The target was a MIP18 family-like domain-containing protein from Thermoanaerobacter. Its site combined helices and loops, with hydrophobic side chains lying among acidic ones, and the binder was a helical minibinder of 92 residues.

Target sequence: MESEEFLDFAPIKFVGIDDKEEQNRIIDVLMSVVDPEIGIDIINLGLVYEIHKEDNKLYIIMTLTALGCPLADVLSNEVKNEVLSIGDYSEVEVKIVYSPPWDHDRLSSFARMELGL

Starting binder: SDSEELKAFRLMLYMQKRNPEMMKSLLRHAGIDEDEAKKIIRKMNDQNAGKMSEKEKREFRDEMVEFIKKNKDKLFKGYKELVEDYERKKRQ

Every structure and outcome described here was computed, and none was measured. Each design was made from, and compared with, the best one so far, called the parent sequence.

## Design 1: positions 3 and 15

The swaps S3M and M15G, both in the binder's first helix, were together predicted to be harmful. Ser3 had hydrogen-bonded to target Asn24, and Met15 had rested against target Phe110. The variant could not be placed reliably. Losing the hydroxyl, or trading a hydrophobic side chain for helix-weakening glycine, could each have contributed.

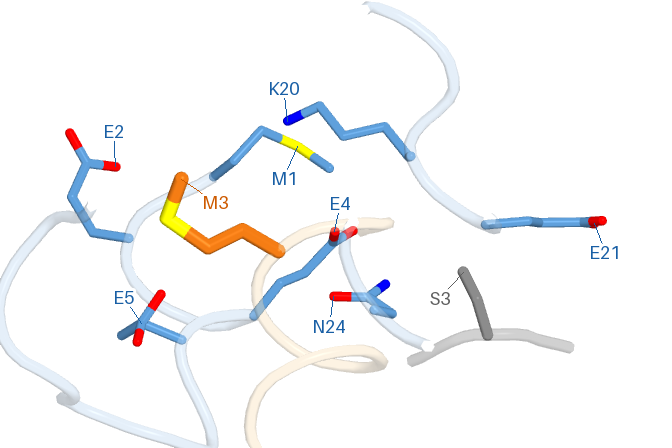
S3M laid onto the parent's pose, with the old side chain gray, the new one orange and target residues, including Glu21 and Asn24, blue. Throughout, dashed lines are the polar contacts of just the one model drawn; the description keeps to bonds found in a majority of the models.

## Design 2: positions 7, 8, 75 and 76

Combining K7E, A8L, L75R and F76I gave a design that underperformed in silico. Binder Lys7 had lain against target Leu7, Asn24 and Ile27, while binder Ala8, Phe76 and, marginally, Leu75 had met target Phe6. No dependable pose emerged. Glutamate may have suited this partly hydrophobic, acidic neighborhood poorly, but its effect was not isolated.

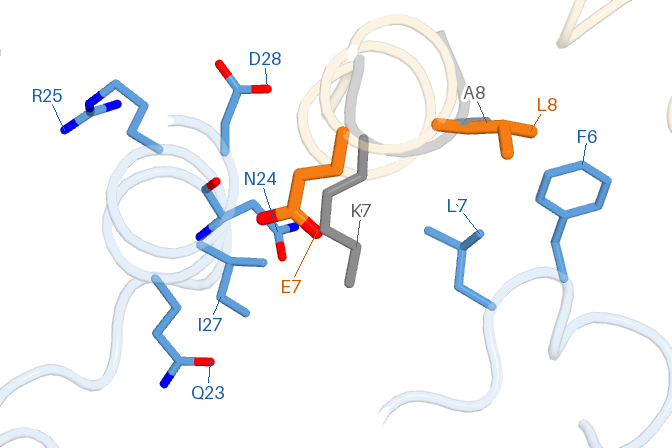
K7E and A8L laid onto the parent's pose, near target Phe6, Leu7, Asn24 and Asp28.

## Design 3: positions 75 and 79

L75A with Y79W, in the fourth helix, was predicted to be harmful. Leu75 had only grazed target Phe6, whereas Tyr79 had packed against it and hydrogen-bonded to the backbone of target Phe110. Tryptophan is bulkier and lacks the hydroxyl, a plausible cost, although the variant's position was too uncertain to check this.

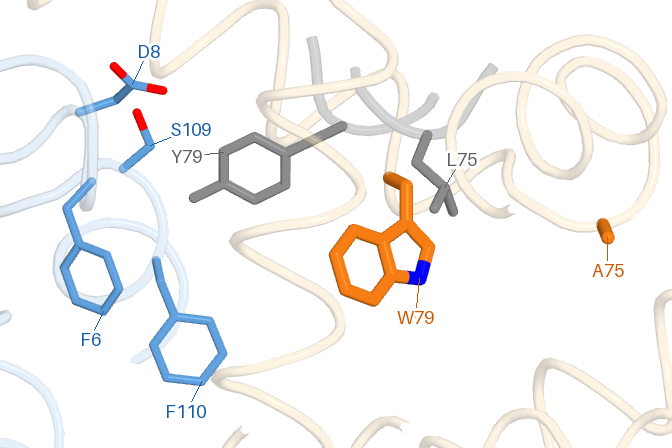
Y79W and L75A with target Phe6, Asp8, Ser109 and Phe110.

## Design 4: positions 22, 79, 86 and 90

The design carrying M22Y, Y79D, Y86A and K90T underperformed in silico. The original residues had all engaged the target's C-terminal stretch, between them covering Phe110, Met113 and Leu117 and bonding to its backbone. Removing aromatic rings and putting a charge near hydrophobic residues probably undermined that patch, and the modelling found no convincing arrangement.

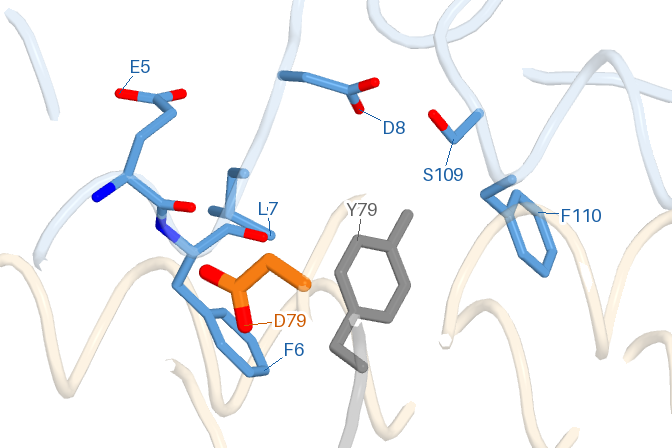
Y79D laid onto the parent's pose, near target Phe6, Asp8 and Phe110.

## Design 5: position 86

On its own, Y86I was predicted to be harmful. Binder Tyr86 had leaned on target Arg112, Met113 and Leu117 and hydrogen-bonded to the backbone there. The variant had no trustworthy pose, but shorter, branched isoleucine presumably lacked both the reach and the hydrogen bonding needed. The starting binder remained the parent sequence.

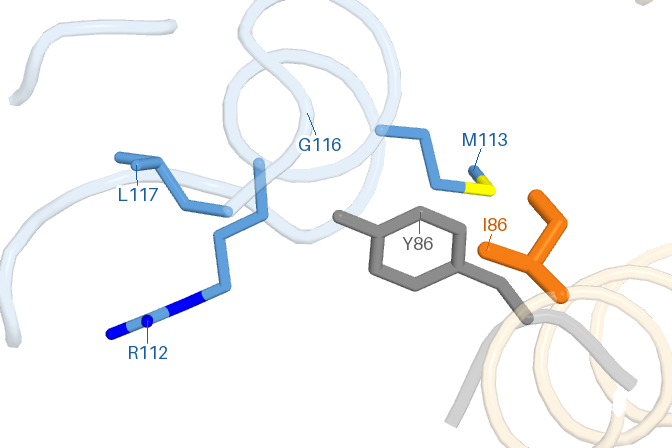
Y86I laid onto the parent's pose, beside target Arg112, Met113, Gly116 and Leu117.

## Design 6: position 7

The single swap K7I outperformed the parent sequence in silico by a wide margin. Isoleucine gave up lysine's hydrogen bond to target Asn24, but kept the packing against target Leu7, Asn24 and Ile27 and also reached target Phe9. This largely nonpolar patch apparently preferred a hydrocarbon side chain to a charged one. K7I was carried forward.

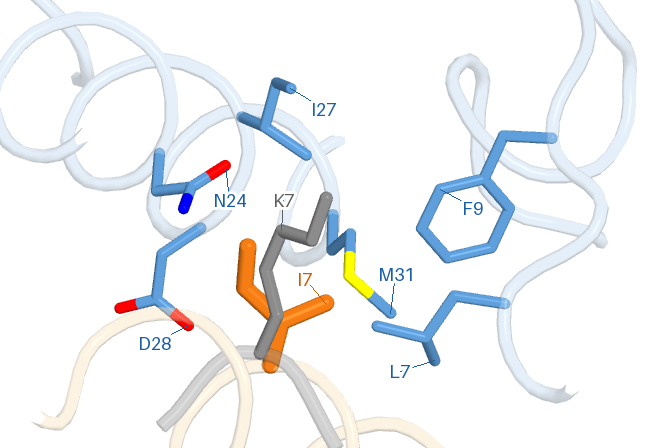
K7I among target Leu7, Phe9, Asn24 and Ile27.

## Design 7: position 18

R18K, late in the first helix, was predicted to be harmless, with no clear gain. Lysine preserved arginine's hydrogen bond to the backbone of target Gly39 and its contact with target Phe110, but lost the salt bridge to target Glu114. That bridge therefore seemed dispensable here. The swap was not kept.

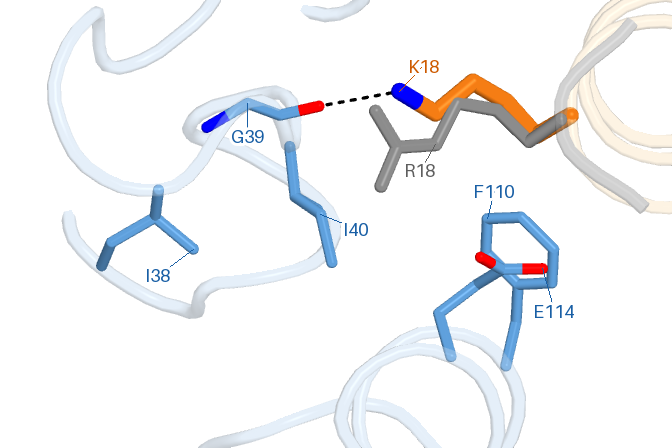
R18K beside target Gly39, Phe110 and Glu114.

## Design 8: positions 79 and 86

Pairing Y79W with Y86L was predicted to be very harmful. Trp79 packed more broadly, reaching target Met113, but lost the bond to the backbone of target Phe110. Leu86 held only target Met113, giving up the backbone bonds to target Gly116 and Leu117, and binder Lys90 also lost its bond to Gly116. Extra packing seemingly could not replace these polar anchors.

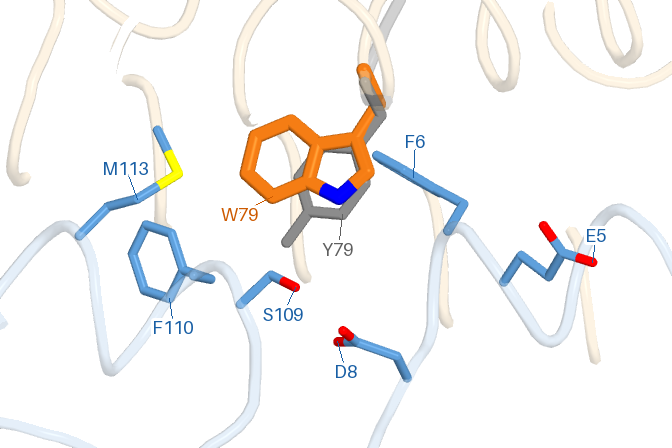
Y79W with target Phe6, Ser109, Phe110 and Met113.

## Design 9: positions 14 and 18

Y14L and R18K together outperformed the parent sequence in silico. Leu14 stayed against target Phe110 while shedding tyrosine's bonds to the backbone of target Gly39 and Asp41. Lys18 still bonded to Gly39, and binder Arg10 gained a hydrogen bond to target Ser32. Since R18K alone had been neutral, Y14L probably supplied the benefit, though the contacts did not make clear why. Both swaps entered the parent sequence.

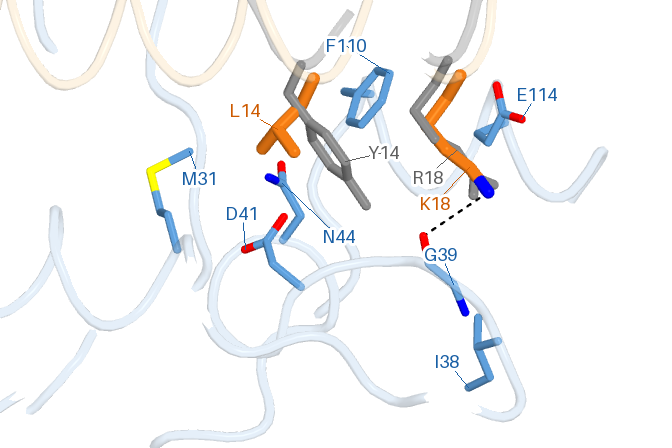
Y14L and R18K near target Gly39, Asp41, Phe110 and Glu114.

## Design 10: positions 4, 18, 76 and 83

With E4D, K18M, F76K and V83Q, the binder underperformed badly in silico. Asp4 made no lasting contact, Met18 lost the bond to target Gly39, and Lys76 only skimmed target Phe6. Gln83 exchanged valine's packing against target Ser109 and Met113 for a hydrogen bond to Ser109. The binder also shifted, and its Ser3 let go of target Glu21 and Asn24. No one swap could be blamed.

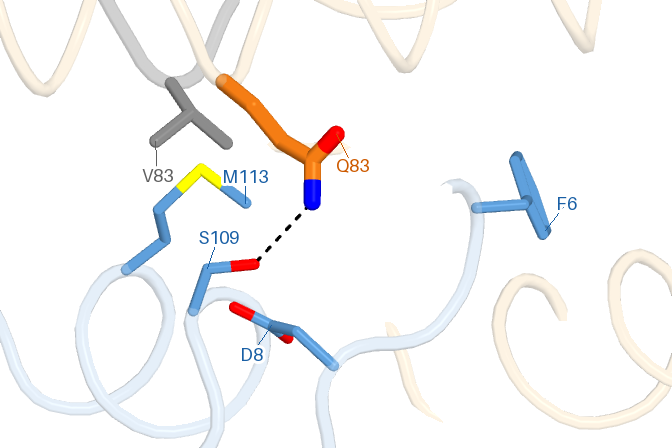
V83Q with target Phe6, Asp8, Ser109 and Met113.

## Design 11: positions 7, 11, 18 and 76

The combination of I7L, L11F, K18R and F76K was predicted to be helpful. Binder Leu7 traded target Phe9 for Met31. Where Leu11 had met only target Phe110, Phe11 also reached target Phe6, Leu7 and Phe9. Arg18 restored the salt bridge to target Glu114, while Lys76 kept only glancing contact with the target's N-terminal loop.

The new ring, linking hydrophobic residues from both ends of the target chain, was an attractive explanation, but it was not tested alone. All four swaps were carried forward.

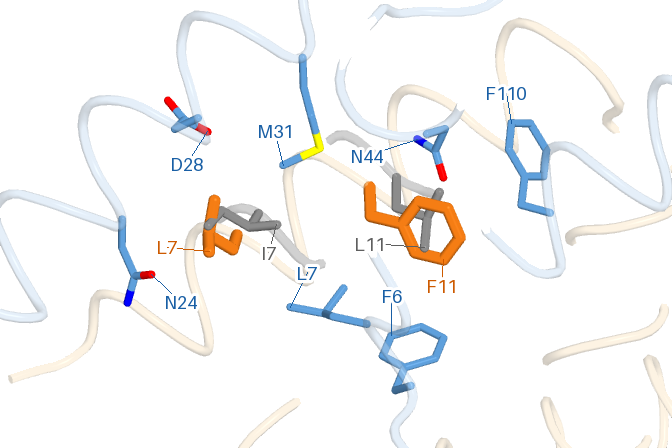
I7L and L11F among target Phe6, Leu7, Met31 and Phe110.

## Design 12: position 6

L6R performed about level with the parent sequence in silico. Leucine and arginine alike merely brushed target Asp28, suggesting a peripheral position. Elsewhere, binder Lys80 lost its salt bridge to target Glu4 at no evident cost. The parent sequence stayed as it was.

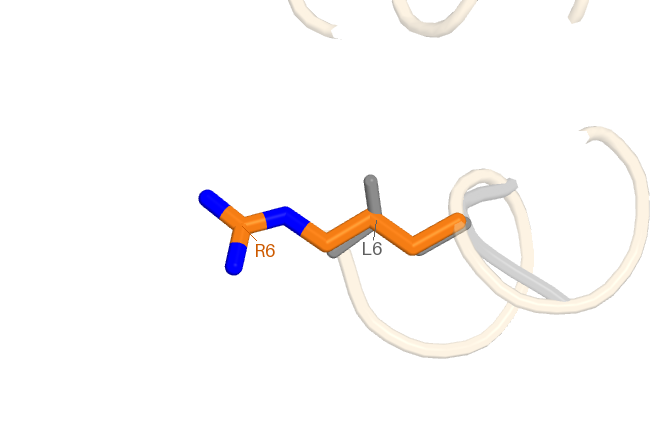
L6R, with no target residue near enough to be drawn.

## Design 13: positions 14, 18, 76 and 90

Together, L14F, R18N, K76M and K90R were predicted to be strongly harmful. Phe14 met target Ile40 and Phe110 instead of Met31, Met76 settled against the target's N-terminal loop, and Arg90 bonded to the backbone of target Leu117 instead of Gly116. Short, neutral Asn18 lost both the hydrogen bond to target Gly39 and the salt bridge to Glu114. That loss may have outweighed the added packing, though the other swaps could share the blame.

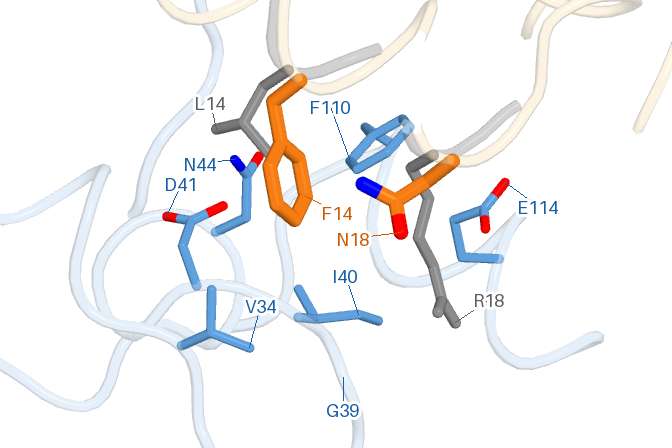
L14F and R18N near target Gly39, Ile40, Phe110 and Glu114.

## Design 14: positions 1, 7, 11 and 15

A design with S1H, L7K, F11L and M15Y underperformed severely in silico. Ser1 had hydrogen-bonded to target Glu21, and binder Leu7, Phe11 and Met15 had formed a hydrophobic stripe along the first helix. The variant could not be positioned with any certainty. Putting a charge back into that stripe while shrinking its central residue was a likely cause.

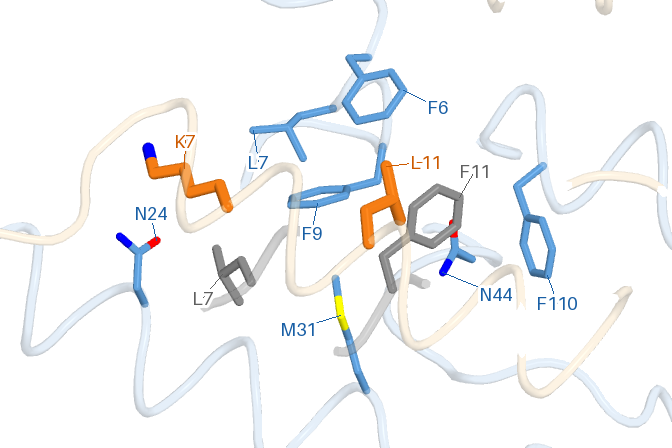
L7K and F11L with target Phe6, Leu7, Phe9, Met31 and Phe110.

## Design 15: positions 10 and 12

R10K plus M12I was predicted to be harmless but no improvement. Lys10 retained the salt bridge to target Asp28 and the packing against Met31, adding a hydrogen bond to target Ser32. Ile12 covered target Phe6 as methionine had. Conserving charge and hydrophobicity appeared sufficient, and neither swap was adopted.

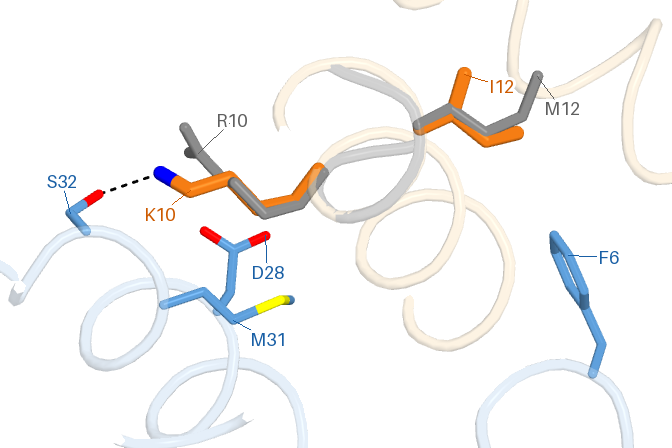
R10K and M12I beside target Phe6, Asp28, Met31 and Ser32.

## Design 16: positions 1, 7, 8 and 11

S1D, L7R, A8L and F11L were jointly predicted to be very harmful. Asp1 replaced a hydrogen bond to target Glu21 with a nearby like charge. Arg7 bonded to target Asn24 but left target Leu7 and Ile27, and Leu11 retained only target Phe110. Leu8 kept alanine's partners. Charge repulsion and thinner hydrophobic packing may both have mattered, and the swaps were dropped.

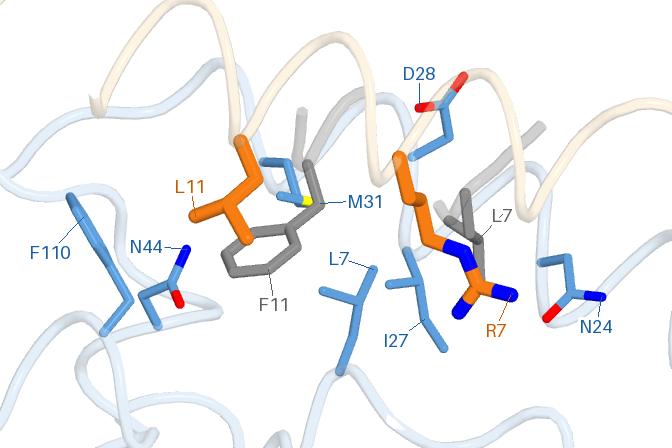
L7R and F11L near target Leu7, Asn24, Ile27 and Phe110.

## What the predictions favored

Design 11 ranked highest overall and far outperformed the starting binder in silico, differing from it by K7L, L11F, Y14L and F76K.

Final binder: SDSEELLAFRFMLLMQKRNPEMMKSLLRHAGIDEDEAKKIIRKMNDQNAGKMSEKEKREFRDEMVEFIKKNKDKLKKGYKELVEDYERKKRQ

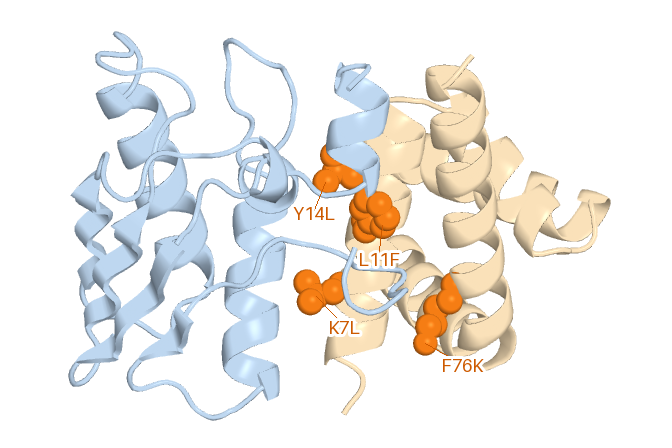
The whole final complex, with the target pale blue, the binder pale orange and the side chains that differ from the start as orange spheres.

The predictions favored a hydrophobic face on the binder's first helix. The clearest evidence was for an aliphatic residue at position 7, isoleucine or leucine, against target Leu7 and Ile27. Phenylalanine at 11 and leucine at 14 were favored in combination with other swaps, alongside Met15 on target Phe110. Long, positive side chains bordered this face, with either arginine or lysine serving at 10, opposite target Asp28, and at 18, reaching the backbone of target Gly39.

On the fourth helix, the preferred designs kept tyrosines at 79 and 86, which combined packing with hydrogen bonds to the target backbone, supported by binder Val83 and Lys90. Position 6 tolerated arginine, and the best design managed without an aromatic ring at 76. The predictions argued against a charge at 7 or an aliphatic replacement for Tyr86 and, less directly, against replacing Tyr79, removing the positive side chain at 18 or placing an acid beside target Glu21.